Our target was azurin, from Pseudomonadota: MIRPSLVAGLLGLCSLPLWAAPPCSVDLEASDRIAYDRELIEVSRSCREFTVNLRHSGTQEKTRMGHNWVLVRAADLPAVHDSGLLGGFANGFVQPGDARVIAASRLLGGGESQAVTFAVSRLQPGEQYRFFCSFPGHGGLMQGRLRLVD

The starting antibody Fv, numbered sequentially along its heavy (H:) and light (L:) chains, was: VH: EVQLVESGGGVVQPGRSLRLSCAASGFTFSDYMMHWVRQAPGKGLEWVAVILILGYSTYYADSVKGRFTISRDNSKSTLYLQMNNLRAEDTAVYYCARDGWSGFDIGRSGLFSLAYWGQGTLVTVSS VL: QSVLTQPPSVSAAPGQKVTISCSGSSSNIGVEFVSWYQQLPGTAPKLLIYDNNKRPSGIPDRFSGSKSGTSATLGITGLQTGDEADYYCGTLDSSSLALVFGGGTKLTVL

The two are predicted to dock like this:
């Protein structure tokens, strides 16, 4: 039995691939170019909670180049963005108590970051979701899809 | 040049209705939020209502909620104010105003500033 | 009464400077942009200042705006008799989700 330790060592070196748990978080960059760095966020159904780590990578002040992350059903995006204008800067351009908002970050300026965590049970299979920045004029440029997978 | 011309004012009895119109020209009407502002004789300005660009979102001062309806017809470049169940305290000059922010502006500059005003139309509610 | 408080009147001689104050709260002036309007006798209001301190095209630079904390100030230098008017501050009030105006200030040029 030549090199049984080598065969076991080769299996040890190849290491049985560990199926990594699906990540229950994502890093998301929002920049002074008025853009997110992702157009799609996939959320595994195996996650109880999902976290978006939002970072404003720019240098401009939030009063002029504020960014947030607002999660809605796709059909609700135009109306939530429209009504968010009257929420004003004080409410991060989200109308307070808007039941159509599933999760939202605060408004960030350049160099700021926030983690946003929501329960995956709030997502329904077969439903289309979008995320967007609600700062005035940003929603048409800064949006993406979020979908439940697995 | 931007022009806003209100019409439809007049004298009416309490409990009656009026519909005001504001004819707009000199700009792309559908790109802008539009407001009504009123001024009772000898008094200050009171914001009445706004209609946002999509036309779904309308907001009202508490003093007129449930009685007044703001609407727009973008094909006619016309803003409306339907005023029902009028009261004596609704007596005022009613101004149409264009918001300073367009739906295609990037950023918040001019948002909720009332950049252009009509000449006003007088509504008198008296028995 | 008015959510935003202005003095009812101010006066000054031609050529002088005047300021008009507008006092609000953390739910309006403290966080939102302030506008100022001029209403000449018998006319519609006109936008004078927006975004706290910006002038629309055609407004001379002797009109200025500023804010500090929950108060805003309109400054007028080189007063002219044609500046005799009512002046209103306005802003969004984020607690009531409504636009609000001050009660107005009558400027008399003596």
């Amino acid at each position: 039995m030549i090199r049984p330790s080598l065969v076991a060592g080769l299996l040890g070196l190849c290491s049985l691939p560990l199926w990594a748990a699906p990540p229950c978080s994502v890093d998301l960059e929002a920049s002074d170019r008025i853009a997110y760095d992702r157009e799609l966020i996939e959320v595994s159904r195996s996650c109880r909670e999902f976290t978006v780590n939002l970072r404003h990578s720019g240098t401009q002040e939030k009063t002029r180049m504020g960014h947030n992350w607002v999660l809605v059903r796709a059909a609700d995006l135009p109306a939530v963005h429209d009504s968010g204008l009257l929420g004003g800067f004080a409410n991060g351009f989200v109308q307070p108590g808007d039941a159509r908002v599933i999760a939202a970050s605060r408004l960030l300026g350049g160099g700021e970051s926030q983690a946003v965590t929501f329960a995956v049970s709030r997502l329904q299979p077969g439903e289309q979701y979008r995320f967007f920045c609600s700062f005035p004029g940003h929603g048409g440029l800064m949006q993406g899809r979020l979908r439940l997978v697995d | 040049e931007v022009q806003l011309v209100e019409s439809g004012g007049g004298v009416v009895q309490p409990g009656r209705s009026l519909r005001l119109s504001c004819a707009a020209s000199g700009f792309t009407f559908s790109d802008y939020m539009m407001h009504w502002v009123r001024q009772a004789p000898g008094k200050g300005l009171e914001w009445v209502a706004v209609i946002l660009i999509l036309g779904y979102s309308t907001y009202y001062a508490d003093s007129v909620k449930g009685r007044f309806t703001i609407s727009r017809d973008n094909s006619k470049s016309t803003l409306y104010l339907q005023m029902n169940n009028l009261r004596a305290e609704d007596t005022a000059v009613y101004y149409c105003a264009r918001d300073g922010w367009s739906g295609f502006d990037i950023g918040r500059s001019g948002l909720f500033s009332l950049a252009y005003w009509g000449q006003g139309t007088l509504v008198t509610v008296s028995s | 009464q008015s959510v935003l408080t202005q003095p009812p009147s101010v006066s000054a001689a031609p050529g002088q400077k005047v300021t008009i104050s507008c006092s609000g709260s953390s739910s309006n002036i403290g966080v939102e942009f302030v506008s100022w309007y001029q209403q000449l006798p018998g006319t519609a209001p006109k936008l004078l200042i927006y975004d706290n301190n910006k002038r629309p095209s055609g407004i001379p630079d002797r009109f200025s705006g500023s804010k500090s904390g929950t108060s805003a100030t309109l400054g007028i230098t080189g007063l002219q008799t044609g500046d005799e008017a009512d002046y209103y501050c306005g802003t969004l009030d984020s607690s009531s989700l409504a636009l609000v105006f001050g009660g107005g200030t009558k400027l008399t040029v003596l």

Every structure and binding outcome here came from computation, and none was measured.

In the first trial, introducing H:G107R/H:F112Y/L:K54L left predicted affinity about unchanged, so the parent sequence stayed. In CDR-H3, H:Y112 still packed against target L85 and L86 and added hydrogen bonds to their backbone. L:K54L removed a positive charge near target R64, but H:R107 brought in another and lost the glycine's backbone bond to target P136. Gains and losses may have cancelled.

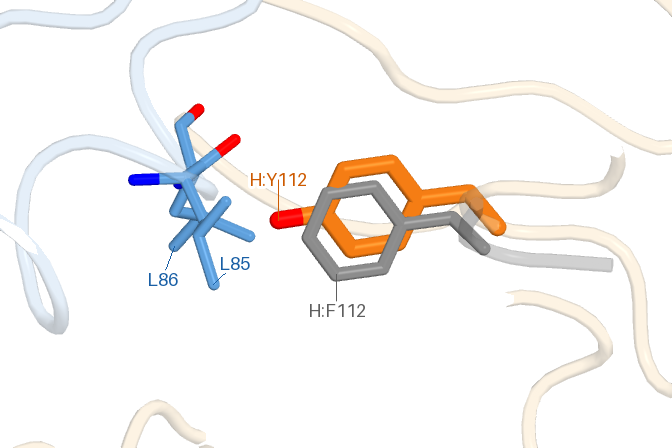
H:F112Y beside target L85 and L86, with the old side chain gray, the new one orange and the target blue. These views use one predicted model apiece and draw its polar contacts as dashes; the discussion ignores those that don't recur across predictions.

With H:S57K/L:E32R/L:S94N, binding was expected to be far poorer. Previously, H:S57 had hydrogen-bonded to target D82, and L:E32 to the backbone of target F89 and A90. Backbone NH groups suit a carboxylate, so the charge reversal was a suspect, but no reliable pose emerged to check.

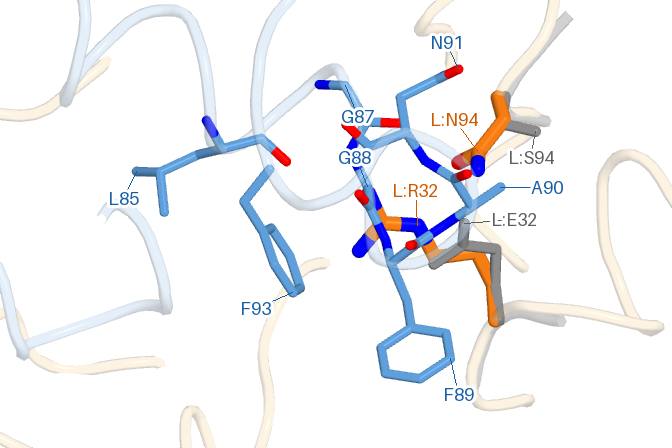
L:E32R/L:S94N laid onto the parent's pose, near target G87 to N91.

Following H:Y59E/H:L111D/L:L92M, predicted binding was greatly reduced. H:Y59 and L:L92 had rested on target L86, and H:L111 on target L85. The variant could not be placed confidently, but putting two acids against these leucines was plausibly costly.

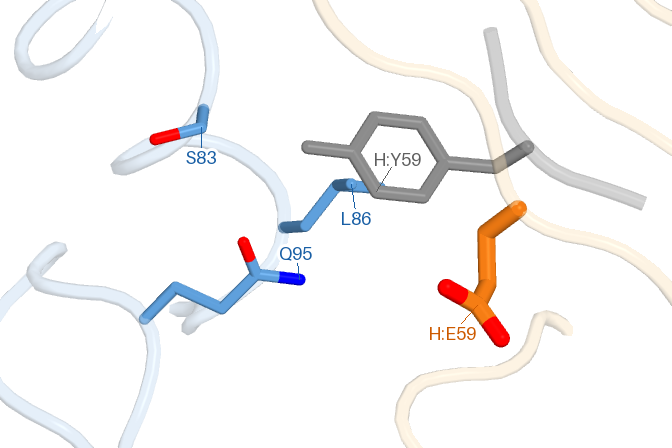
H:Y59E with target S83, L86 and Q95.

Carrying H:Y59M/H:R108V/L:L97K, the binder was essentially unchanged in modelled binding. H:M59 kept target L86 but lost Q95, and L:K97 let go of target L86 and P96. H:V108 gave up a hydrogen bond to the target's T63 backbone yet packed among F89, F93, F135 and P136, suggesting that nonpolar contact could serve there.

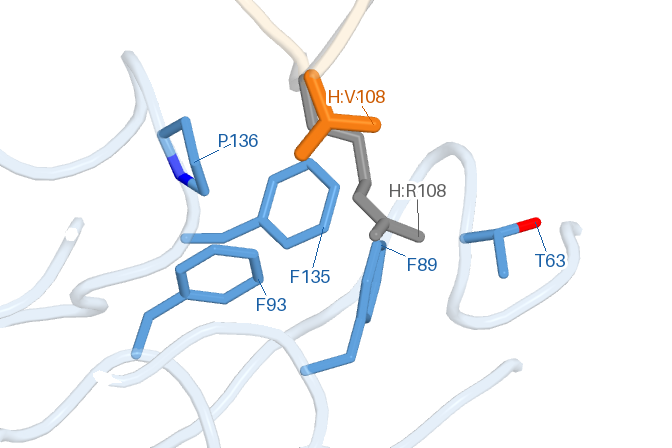
H:R108V among target T63, F89, F93, F135 and P136.

Against the parent sequence, H:L54G/H:Y59Q/L:L92M was predicted to be roughly equivalent. In CDR-H2, H:G54 traded packing on target P78 and D82 for a backbone bond to D82. H:Q59 and L:M92 both stayed on target L86. Again, the tyrosine's bond to target Q95 seemed dispensable.

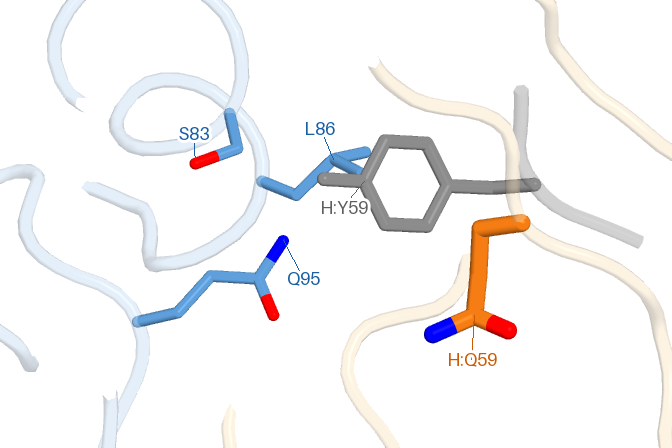
H:Y59Q with target S83, L86 and Q95.

Introducing H:Y59F/L:L92K/L:S94N sharply decreased predicted affinity. H:F59 retained only target L86, as methionine and glutamine had, and L:N94 remained peripheral. In CDR-L3, L:K92 gained hydrogen bonds to the backbone of target L86 and G87, but partly burying a charge there may have cost more than they returned.

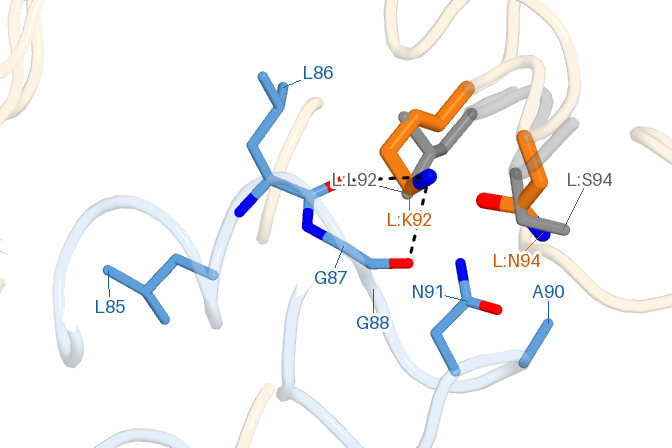
L:L92K/L:S94N near target L85 to G88, A90 and N91.

With H:G103E/H:G107Y/L:L92Y, binding was expected to be better, and this became the parent sequence. H:Y107 exchanged the glycine's bond to target P136 for packing on R64 and M65 and a backbone bond to R64. L:Y92 kept target L86, bonded to its backbone and reached G88, offering a hydrogen bond without lysine's charge. H:E103 only grazed target G137, while the unedited H:I106 engaged target I34 and H138. No single edit could claim the gain.

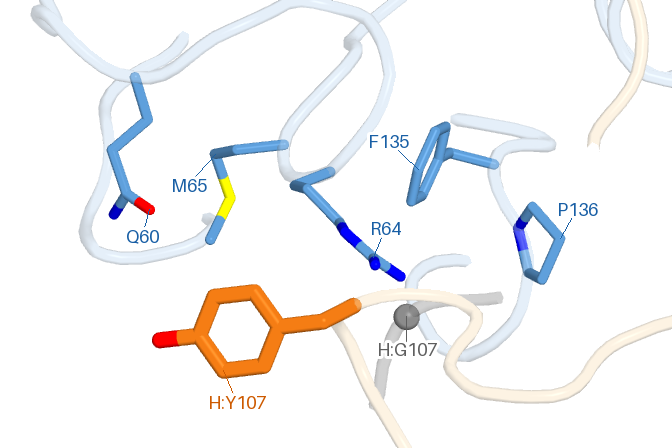
H:G107Y with target Q60, R64, M65, F135 and P136.

Following H:Y59F/H:D105R/H:L111G, predicted binding was greatly reduced. H:F59 still lay on target L86, but H:G111 had no side chain to cover target L85 and F93, and H:R105 made no steady contact. The pose shifted, and backbone bonds to target H138 and R64 disappeared, perhaps because CDR-H3 had lost its support.

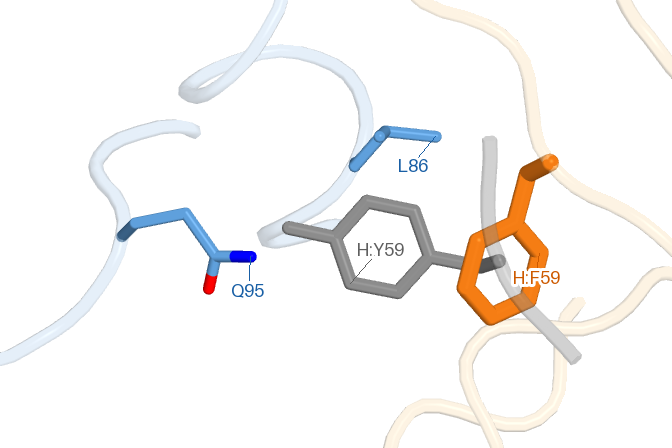
H:Y59F with target L86 and Q95.

Carrying H:L52V/H:L111F/L:D51Y, the binder was impaired in modelled binding. H:V52 preserved the contacts with target D82 and L86, and H:F111 added target P136 to L85 and F93. In CDR-L2, L:Y51 replaced a salt bridge to target R64 with a hydrogen bond. H:I106 and H:Y107 each lost a contact, so the larger ring may have displaced their loop.

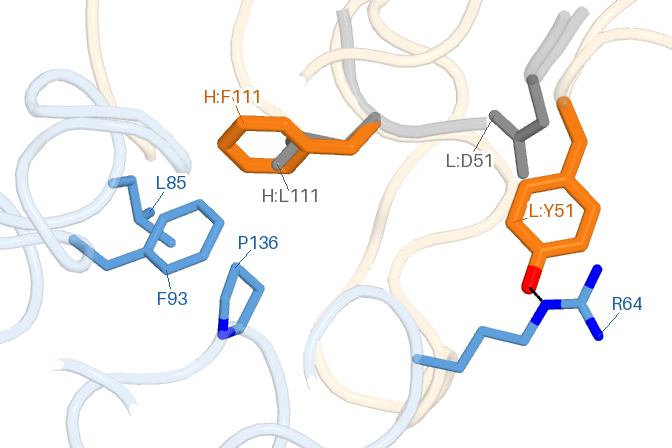
H:L111F/L:D51Y with target R64, L85, F93 and P136.

Against the parent sequence, H:D105S/H:R108V/H:L111M was predicted to be much weaker. H:S105 stayed marginal, and H:V108 again lost the bond to target T63, a change tolerated earlier. H:M111 left target L85 and F93 for P136, and H:Y107 loosened its hold. Leucine's branched shape may have fitted position H:111 particularly well.

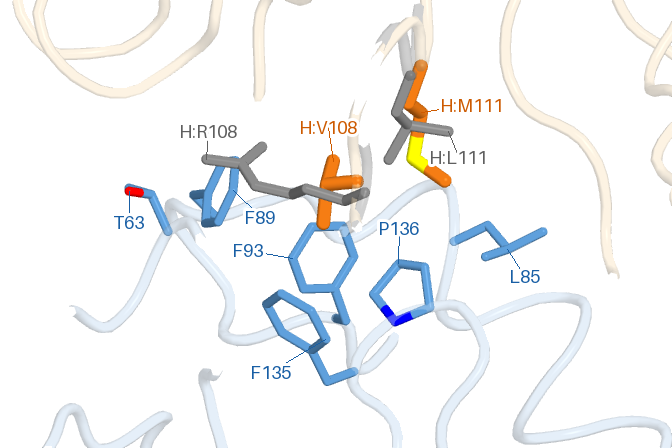
H:R108V/H:L111M with target T63, L85, F89, F93, F135 and P136.

Introducing H:W101V/H:Y107E/L:S94Y greatly decreased predicted affinity. H:W101 had spanned target L85 and P136, and valine held neither. H:E107 hardly reached target R64 despite its opposite charge, and L:Y94 swapped a backbone bond to target N91 for packing on A90. Losing two aromatic surfaces from CDR-H3 was a plausible cause.

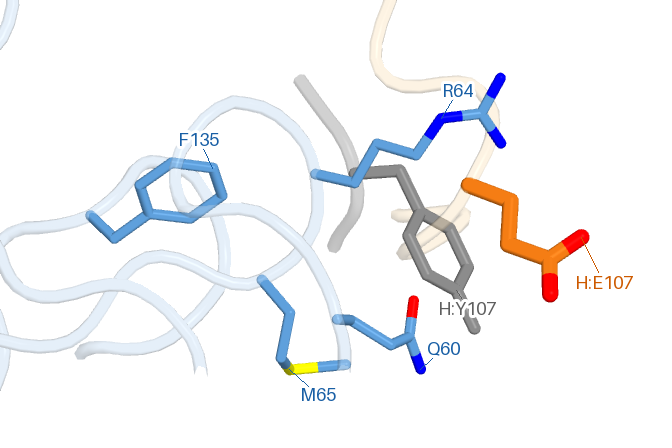
H:Y107E with target Q60, R64, M65 and F135.

With H:Y56P/H:D105E/L:F33L, binding was expected to be comparable. Both heavy-chain positions stayed at the fringe. L:L33 lost the phenylalanine's packing on target T63 and R64, and the L:D51 salt bridge to R64 went too. That bridge therefore seemed inessential, and its loss an unlikely full explanation for the L:D51Y variant.

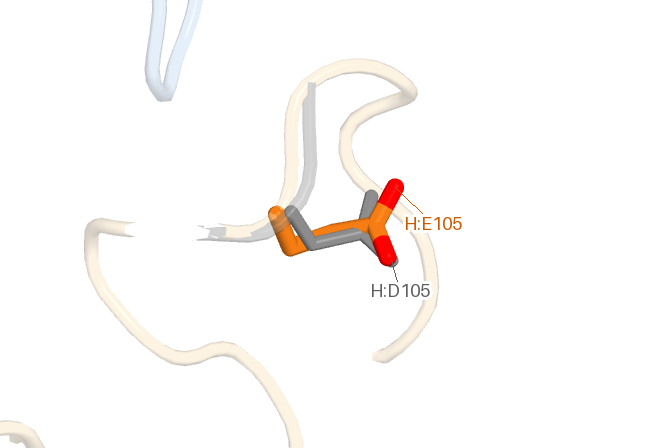
H:D105E, with no target residue close enough to draw.

Following H:L52S/H:I53L/L:V31A, predicted binding was enhanced, and this became the parent sequence. H:S52 kept the leucine's contacts and added a hydrogen bond to target D82, although H:S57 lost its own. H:L53, where isoleucine had scarcely touched, packed on target L85 and bonded to D82 through its backbone, as did H:G55. A small hydroxyl plausibly let the loop close around the carboxylate, though it was never tested alone. L:A31 mostly withdrew from target A90.

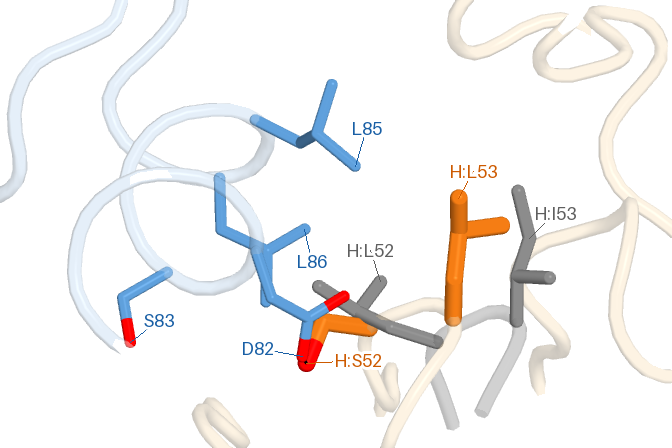
H:L52S/H:I53L with target D82, S83, L85 and L86.

Carrying H:M33I/H:I106T/H:Y107G, the binder was about unchanged in modelled binding. In CDR-H1, H:I33 kept target L86 but lost L85. H:T106 preserved the packing on target I34 and H138 and the backbone bond to H138. H:G107 surrendered the tyrosine's grip on target R64 and M65, so that ring was apparently less important than its contacts had suggested.

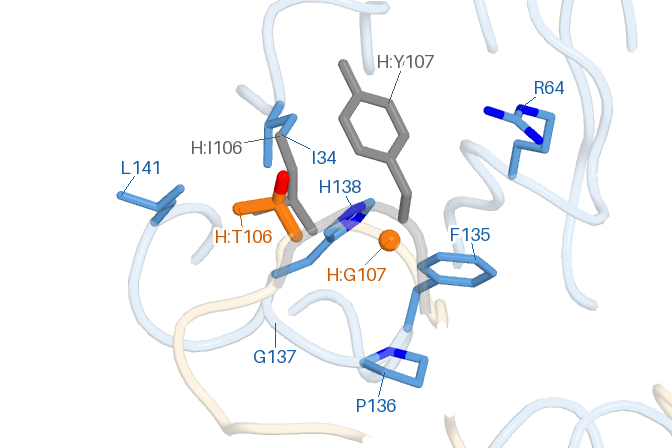
H:I106T/H:Y107G with target I34, R64, F135 to H138 and L141.

Against the parent sequence, H:L54T/H:S109A/L:E32R was predicted to be far weaker. H:L54 had contacted target D82, H:S109 had brushed R64, and L:E32 had bonded to the F89 and A90 backbone. As with the earlier L:E32R variant, no trustworthy pose emerged, which strengthened the suspicion without isolating the edit.

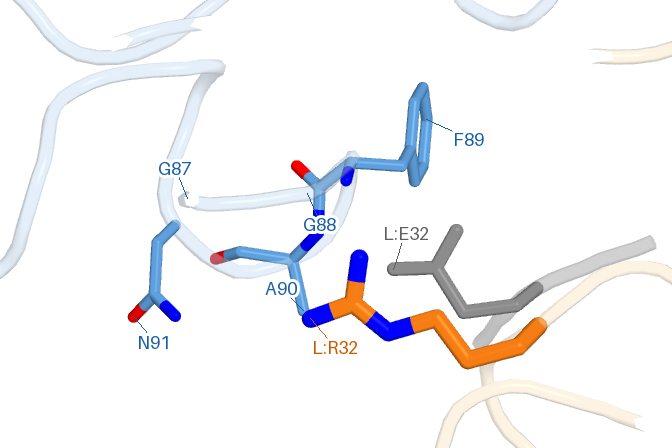
L:E32R laid onto the parent's pose, beside target G87 to N91.

The best design overall carried H:L52S/H:I53L/H:G103E/H:G107Y/L:V31A/L:L92Y and was predicted, with a confidently modelled interface, to bind better than the start: VH: EVQLVESGGGVVQPGRSLRLSCAASGFTFSDYMMHWVRQAPGKGLEWVAVISLLGYSTYYADSVKGRFTISRDNSKSTLYLQMNNLRAEDTAVYYCARDGWSEFDIYRSGLFSLAYWGQGTLVTVSS VL: QSVLTQPPSVSAAPGQKVTISCSGSSSNIGAEFVSWYQQLPGTAPKLLIYDNNKRPSGIPDRFSGSKSGTSATLGITGLQTGDEADYYCGTYDSSSLALVFGGGTKLTVL

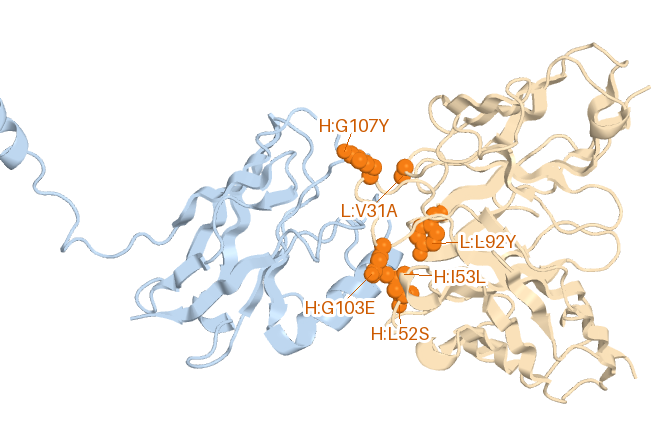
The final complex, with the target pale blue, the binder pale orange and the changed side chains as orange spheres.

So what did azurin want? The predictions favored nonpolar cover over its helical L85 and L86 and the neighboring F89, F93, F135 and P136. That came from tryptophan at H:101, leucine at H:53 and H:111, phenylalanine at H:112 and the long arginine side chain at H:108. Around this patch they favored hydrogen bonds: serine at H:52 and the CDR-H2 backbone for target D82, tyrosine at L:92 for the target's L86 backbone, and glutamate at L:32 for its F89 and A90 backbone. Positions H:106 and H:107, and the contacts with target R64 and Q95, allowed more latitude.

The predictions disfavored variants that put charges against the two leucines, arginine at L:32 or valine at H:101, and every variant that replaced H:L111, L:S94 or put phenylalanine at H:59. Because edits always came in groups, these were patterns across trials, and none was an isolated effect.